# Designing an antibody against a Halobacteriales ester cyclase

The surface this antibody Fv covers on the Halobacteriales ester cyclase is a helical stretch and its neighboring loops, where glutamates lie among methionines and other nonpolar residues. Structures and outcomes alike are computed, not measured: each effect comes from comparing modelled interfaces.

Target sequence: MTPQTLTTENHEIAERVFTDLLDGHDLALIPDLYAADCALYGMTGPEPIDREEYETFLSMYFEAFPDLSFEIEETISDGDRVGVRWTSRGTHTGELMDLPVTGKPVTVTGLSFIHIDGGMITAVYNNHDRLGLLEQLGAIPDSPRKMVGFVLGQLRGRLARR

Starting binder: VH: EVQLVESGGGLMRPGGSLKLSCAASGFIFGMFDMSWVRQTPEKRLEWVAYISYSGSIKYYADTEKGRFTISRDNAKNTLYLQLSSLKIEDTAMYYCVRELRSTRSFSYWGQGTSVTVSS VL: DIKMTQSPSSMYASLGERVTFTCKASQDISNYLSWFQQRPGKSPKTLIYRASSLKDGVPSRFSGSGSGQDYSLTISSLEYEDMGVYFCLQTHEIPYTFGGGTKLELK

Modelled complex:
């Protein structure tokens, strides 16, 4: 297999992630695309998650944002590495952890760095605008005035305790 | 590694109450739906109750309706089953199970805790 | 409630033999069918989910098949460690219901 052919095949695998899995909400593709021992970074915190945790993570977001979509803005492919810059959009109409349903539209950008070996994804290094998401949902302050109110609310909560 | 450790079982008389606990580790507990399943002395498996990852949605088998309450504390990584108005037929090994939401499957089982109800 | 029927309740097989378990649902369950193994004295262990998907870490000699109301679990070449009881479960609708199990014994 030539280096150009391998890069083309890995690029196509990464594209299927964004078009079929993420944009198409087709969770059944996870065992077809991801190695059983894959590690996914940047999804929930500093520790990687496994394939079953990733499936559950995506399921939660697809339920919270049933119209969640993903658009590839650009890619860079070199052998067994694929980098993807993407934009995601959705409307918050379902439950997401302890956040009340807001009905708000969101736009989130991110970067994913994907490792592929033997035609299967072995690692993903993900980084996306979590702060921007929370601000758009109204879960954290997005202005100096709201920040002051948030801090004062936190201080009142502490002082109201016995 | 994923671990699910049940506790709180014991010997009870009919009409009594028990609270079972399941301590979870090795995974992000607050992301996973959970169920309780019991195995009778005749070795039959019976689904008992389900709780969604946030705790907002709960389902119960008809035989446990009104007597059992499933709950969770995601800050403590713990699943609970409150058994009330116990009957002899509630005698079983009680397992907590981690569900995989997209396939509606049980991905991991605990070791079980024994509940015996006898007069 | 969806009734899950496993027959026979027991079967005997020799090491290396191909073994097939069956599970029949009282209605279409759209492949929301799982298989579990319970070895003597142990808790159940998931083998197959969604009728045919092998759980990570389960040996490749196990496979699942079927659709609609009729489902099968196959062990391609029986090993000593495969002795135990095999259960099916439907999760198509609440209440989730298990089959009665099939005990596999060494001939």
């Amino acid at each position: 297999m030539t280096p150009q052919t391998l890069t083309t095949e890995n690029h196509e695998i990464a594209e299927r992630v964004f078009t079929d899995l993420l944009d198409g909400h087709d969770l059944a593709l996870i065992p077809d695309l991801y190695a059983a021992d894959c590690a996914l970074y940047g999804m929930t915190g500093p520790e990687p998650i496994d394939r079953e945790e990733y499936e559950t993570f995506l399921s939660m977001y697809f339920e919270a944002f049933p119209d969640l979509s993903f658009e590839i803005e650009e890619t860079i492919s070199d052998g067994d590495r694929v980098g993807v810059r993407w934009t995601s959009r959705g409307t918050h109409t379902g439950e997401l952890m302890d956040l009340p349903v807001t009905g708000k539209p969101v736009t989130v950008t991110g970067l994913s760095f994907i490792h592929i070996d033997g035609g299967m994804i072995t690692a993903v290094y993900n980084n996306h605008d979590r702060l921007g998401l929370l601000e758009q949902l109204g879960a954290i302050p997005d202005s100096p005035r709201k920040m002051v109110g948030f801090v004062l609310g936190q201080l009142r909560g502490r002082l109201a305790r016995r | 590694e994923v671990q699910l450790v049940e506790s709180g079982g014991g010997l009870m008389r009919p009409g009594g109450s028990l609270k079972l606990s399941c301590a979870a580790s090795g995974f992000i507990f607050g992301m996973f739906d959970m169920s309780w399943v019991r195995q009778t002395p005749e070795k039959r498996l019976e689904w008992v109750a389900y709780i969604s990852y946030s705790g907002s949605i709960k389902y119960y088998a008809d035989t446990e309706k009104g007597r059992f309450t499933i709950s969770r504390d995601n800050a403590k990584n713990t699943l609970y089953l409150q058994l009330s108005s116990l009957k002899i037929e509630d005698t079983a090994m009680y397992y907590c199970v981690r569900e995989l939401r997209s396939t509606r499957s049980f991905s991991y089982w605990g070791q079980g805790t024994s509940v015996t109800v006898s007069s | 409630d969806i009734k899950m029927t496993q027959s026979p309740s027991s079967m005997y097989a020799s090491l290396g033999e191909r073994v097939t378990f069956t599970c029949k649902a009282s209605q279409d369950i759209s492949n929301y069918l799982s298989w579990f193994q319970q070895r003597p004295g142990k808790s159940p262990k998931t083998l197959i989910y969604r009728a045919s998907s092998l759980k990570d870490g389960v040996p490749s000699r196990f496979s699942g098949s079927g659709s609609g109301q009729d489902y099968s679990l196959t062990i391609s070449s029986l090993e000593y460690e495969d002795m135990g009881v095999y259960f099916c479960l439907q999760t198509h609708e609440i209440p989730y219901t298990f089959g009665g199990g099939t005990k596999l014994e060494l001939k």

Binder residues carry HC (heavy chain) or LC (light chain) and are numbered sequentially along each chain; unprefixed residues are the target's. Each candidate is built on and compared with the incumbent, the best design so far.

## HC S52→R and HC F106→L

What do HC S52→R and HC F106→L do to the binder's affinity for the target?

Prediction: They raise it, and both substitutions are carried forward.

HC S52, in CDR-H2, has no steady contact, whereas the long, positive arginine forms salt bridges with E63 and E95. HC 106, in CDR-H3, has no steady contact either way. The bridges are the plausible cause, though neither substitution is tested alone.

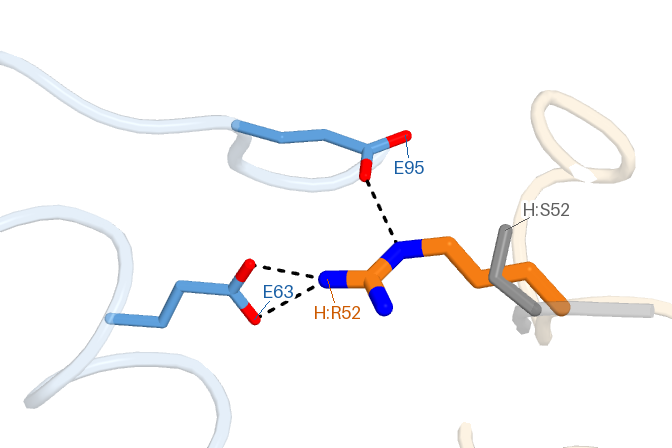
HC S52→R beside target E63 and E95, with the old side chain gray, the new one orange and target residues blue. Each close-up shows one of several predicted models, with close polar atoms joined by dashes; the description keeps to bonds found in a majority of the models.

## HC M31→W

What's the likely effect of HC M31→W?

Prediction: Likely a gain in binding, so this becomes the incumbent.

In CDR-H1, the methionine rests against E53, F57 and M60. Tryptophan keeps these neighbors and also reaches T44, I49 and M97. Its broad ring appears to cover a largely nonpolar patch that methionine only partly fills.

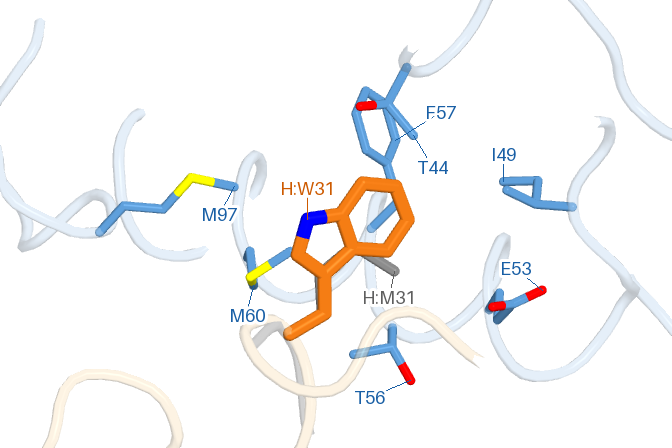
HC M31→W with target T44, I49, E53, T56, F57, M60 and M97.

## HC L100→D and HC S107→H

With HC L100→D and HC S107→H, does the binder become less sticky toward the target?

Prediction: Yes, less sticky. The incumbent stays.

Both positions lie in CDR-H3. HC L100 lies against E52 and E55, and aspartate replaces that packing with a negative charge near E52. Histidine only grazes E52, to which HC S107 was hydrogen-bonded. Repulsion and the lost bond probably outweigh the new contacts made by HC R101 and HC Y108.

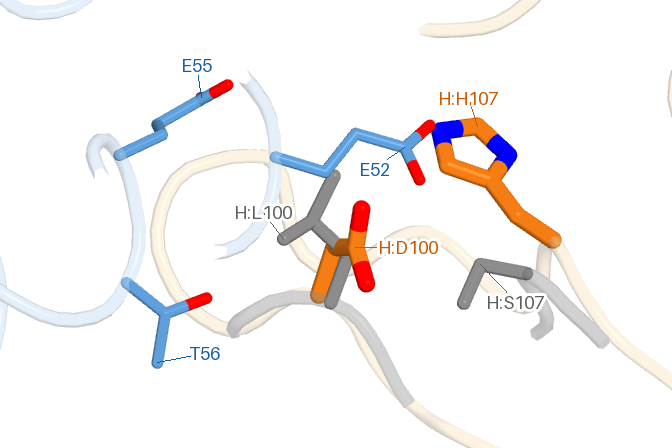
HC L100→D and HC S107→H with target E52, E55 and T56.

## HC Y53→V

What does HC Y53→V do to affinity?

Prediction: It lowers it sharply, and the candidate is dropped.

This CDR-H2 tyrosine nestles against M60 and M97 and hydrogen-bonds to the M97 backbone. Valine, short and lacking a hydroxyl, makes no steady contact. HC R52 also loses its salt bridge to E95, and HC S56 its hydrogen bond, suggesting that the tyrosine helps seat the whole loop.

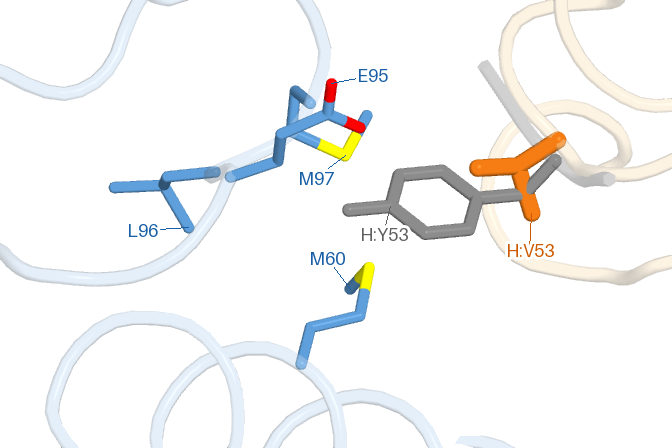
HC Y53→V with target M60, E95, L96 and M97.

## HC F27→T and HC R98→K

What's the likely effect of HC F27→T with HC R98→K?

Prediction: Likely a large loss in binding. Neither is kept.

The contacts don't explain it. HC 27, in CDR-H1, only brushes E53 before and after, and lysine preserves the CDR-H3 salt bridge to E52. The phenylalanine or arginine may support loop shape, but that is conjecture.

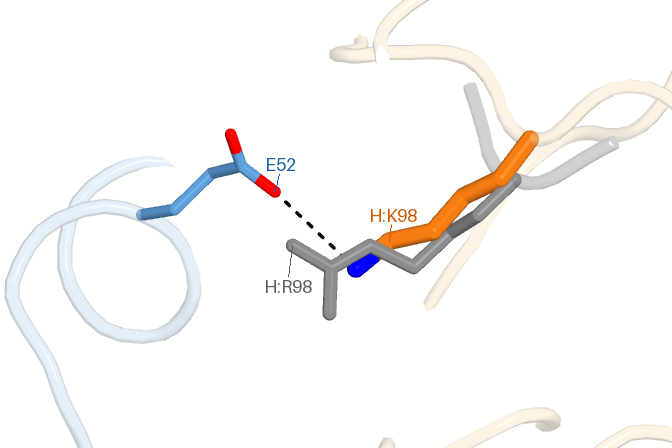
HC R98→K with target E52.

## HC I28→H and HC F32→Y

Do HC I28→H and HC F32→Y make the binder less sticky?

Prediction: Yes, they do, so the incumbent stands.

In CDR-H1, histidine keeps the backbone hydrogen bond to E53 and trades isoleucine's packing there for another hydrogen bond and contact with T44. Tyrosine sits against E53 and T56, as phenylalanine does. Nothing here clearly accounts for the loss, although burying polar groups can cost more than their bonds repay.

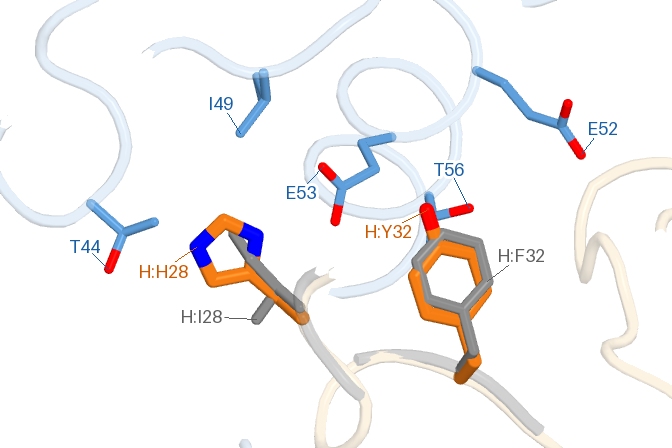
HC I28→H and HC F32→Y with target T44, I49, E52, E53 and T56.

## HC R101→A

What does HC R101→A do to affinity?

Prediction: Nothing meaningful; affinity holds about steady, and the arginine stays.

Although it bridges to E63 in the starting design, this CDR-H3 arginine only skims T56, S59, M60 and E63 in the incumbent. Alanine makes no steady contact, while HC R52 gains packing against E95. Such light contacts apparently contribute little.

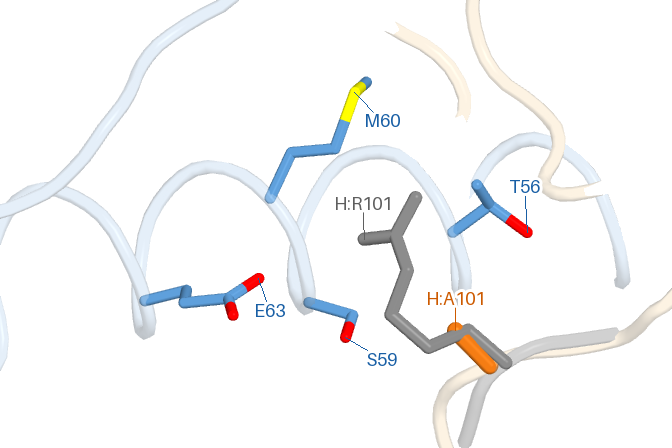
HC R101→A with target T56, S59, M60 and E63.

## HC D33→E and HC S107→R

What's the likely effect of HC D33→E with HC S107→R?

Prediction: Likely a gain in binding. Both enter the incumbent.

HC 33, in CDR-H1, has no steady contact with either acid in place. At HC 107, a hydrogen bond to E52 becomes a salt bridge, while LC K55 loses its own bridge to E52. HC W31 adds packing and a backbone hydrogen bond with T56, and HC R101 bonds to the S59 backbone. Arginine suits this acidic spot, but the credit belongs to the pair.

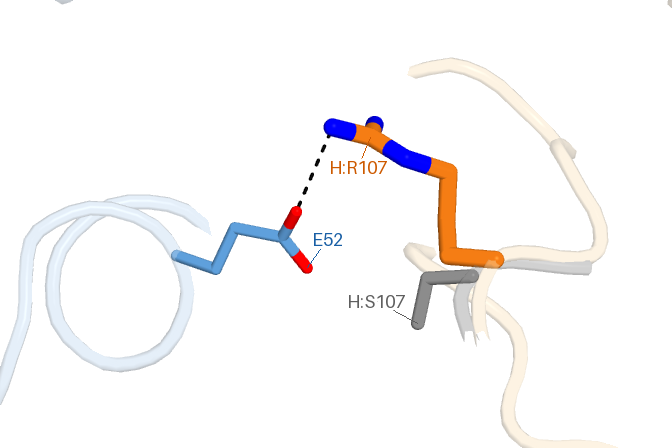
HC S107→R with target E52.

## HC Y53→R and LC D56→S

With HC Y53→R and LC D56→S, does the binder become less sticky?

Prediction: Yes, much less sticky. Both are discarded.

Arginine still touches M60 but loses tyrosine's packing and hydrogen bond with M97. In CDR-L2, serine gives up the salt bridge to R51 and only grazes it and A36. The links from HC R52 to E63 and HC W31 to T56 also vanish. Either substitution could contribute, though losing M97 echoes the valine candidate.

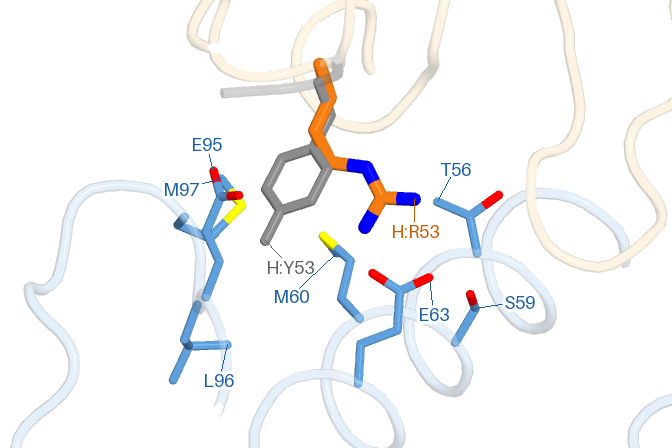
HC Y53→R with target T56, S59, M60, E63, E95, L96 and M97.

## HC Y53→M and HC L100→H

What do HC Y53→M and HC L100→H do to affinity?

Prediction: They lower it greatly, leaving the incumbent in place.

Methionine likewise reaches M60 but not M97, and histidine keeps leucine's contact with E52 but not E55. HC R107 gains a bridge to E55, while HC R52 loses E63 and HC W31 loses T56. Every replacement tried for HC Y53 lets go of M97, suggesting that the ring and hydroxyl fit this site particularly well.

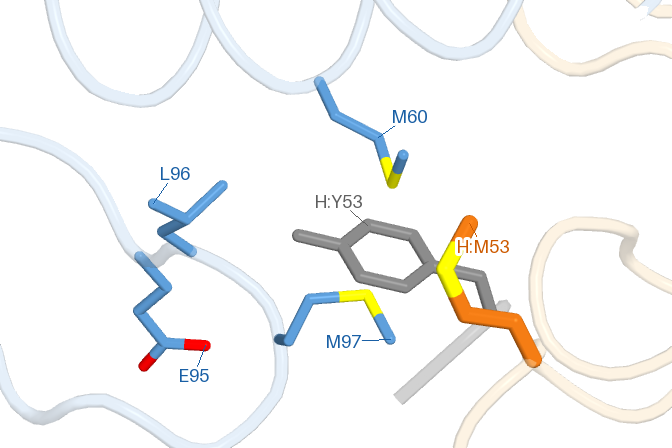
HC Y53→M with target M60, E95, L96 and M97.

## HC S56→I

What's the likely effect of HC S56→I?

Prediction: Likely a loss in binding, so serine remains.

This CDR-H2 serine hydrogen-bonds to E95. Isoleucine's side chain cannot, and it finds no steady contact instead. A small polar group seems better suited to the carboxylate than added nonpolar bulk.

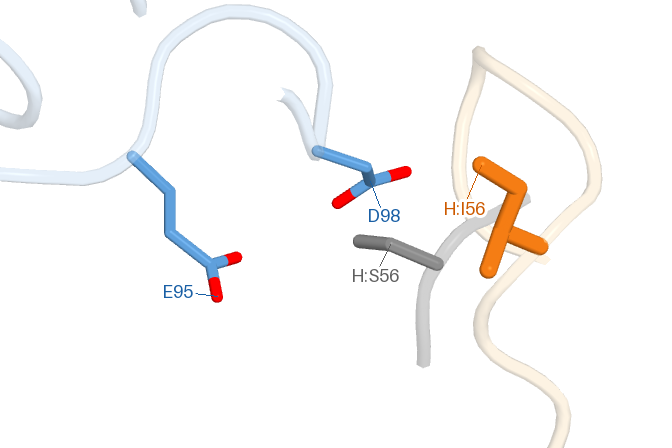
HC S56→I with target E95 and D98.

## HC R107→Y

Does HC R107→Y leave the binder less sticky?

Prediction: Yes, less sticky, and arginine is retained.

Tyrosine leans on E52 but cannot form the salt bridge. HC Y108 gains a hydrogen bond to E52, yet LC D56 now puts a like charge near that glutamate, HC L100 loses contact with it, and HC W31 loses T56. This single substitution suggests that arginine's positive charge matters here.

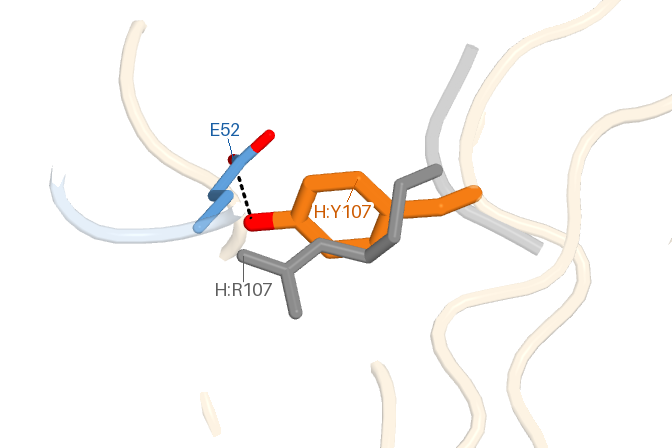
HC R107→Y with target E52.

## HC W31→F and HC E33→D

What do HC W31→F and HC E33→D do to affinity?

Prediction: They lower it. The incumbent is unchanged.

Phenylalanine holds T44, E53, F57 and M60 but gives up I49, T56 and M97, and HC R101 loses contacts with S59 and M60. HC 33 still has no steady partner. The smaller ring is the likelier cause, although the pairing leaves that open.

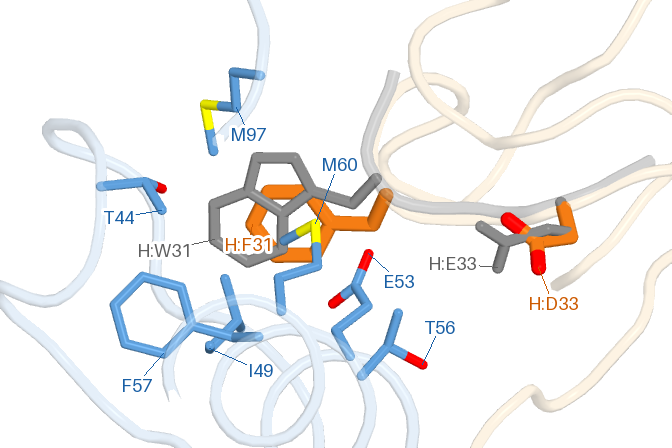
HC W31→F and HC E33→D with target T44, I49, E53, T56, F57, M60 and M97.

## HC W31→I and HC R52→S

What's the likely effect of HC W31→I with HC R52→S?

Prediction: Likely a loss in binding, so neither is adopted.

Isoleucine touches E53, T56, F57 and M60 but misses T44, I49 and M97. Serine forfeits the salt bridges to E63 and E95. Both losses probably count, and new contact between HC I28 and F57 does not appear to make up for them.

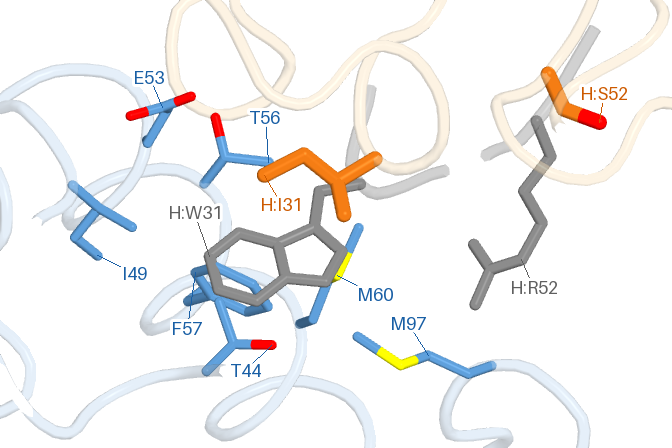
HC W31→I and HC R52→S with target T44, I49, E53, T56, F57, M60 and M97.

## HC F32→N and HC R107→K

With HC F32→N and HC R107→K, does the binder become less sticky?

Prediction: Yes, less sticky. The incumbent holds.

HC F32 lies against E53 and T56, whereas the smaller, polar asparagine only brushes T56. Lysine preserves the bridge to E52. HC W31 loses T56 and HC L100 loses E55, while HC Y108 picks up E52. Lost packing is a reasonable explanation, but lysine may share responsibility.

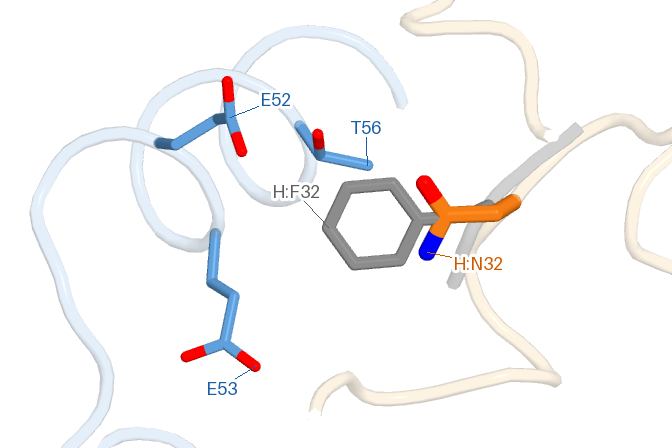
HC F32→N with target E52, E53 and T56.

## What this target wants from a binder

The best design carries HC M31→W, D33→E, S52→R, F106→L and S107→R. It is predicted to bind far better than the start, with a confidently modelled interface.

Final binder: VH: EVQLVESGGGLMRPGGSLKLSCAASGFIFGWFEMSWVRQTPEKRLEWVAYIRYSGSIKYYADTEKGRFTISRDNAKNTLYLQLSSLKIEDTAMYYCVRELRSTRSLRYWGQGTSVTVSS VL: DIKMTQSPSSMYASLGERVTFTCKASQDISNYLSWFQQRPGKSPKTLIYRASSLKDGVPSRFSGSGSGQDYSLTISSLEYEDMGVYFCLQTHEIPYTFGGGTKLELK

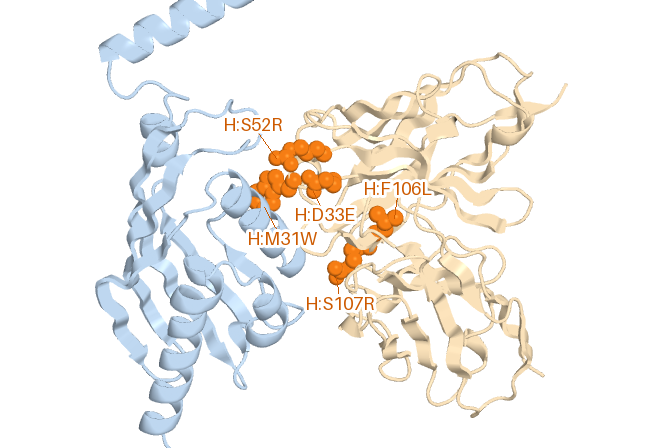
The whole final complex, with the target pale blue, the binder pale orange and side chains that differ from the start as orange spheres.

The predictions favor large aromatics over the nonpolar patch: tryptophan at HC 31, spanning from I49 to M97, and tyrosine at HC 53, gripping M60 and M97. Nearby, they support keeping HC I28, F32 and L100 against the helix.

Around that patch they favor partners for the glutamates: arginine at HC 52 for E63 and E95, arginines at HC 98 and 107 for E52, and serine at HC 56 for E95. HC S54, HC S102 and LC D56 also pair with E95, E55 and R51 respectively, though none is tested alone. HC R101 looks dispensable when tested, but makes more contacts in the final model.

The predictions argue against replacing HC Y53, shrinking HC W31, placing an acid near E52 or removing a polar partner of E95. Even changes that preserve the contacts, such as HC F27→T with HC R98→K, can carry a large predicted cost.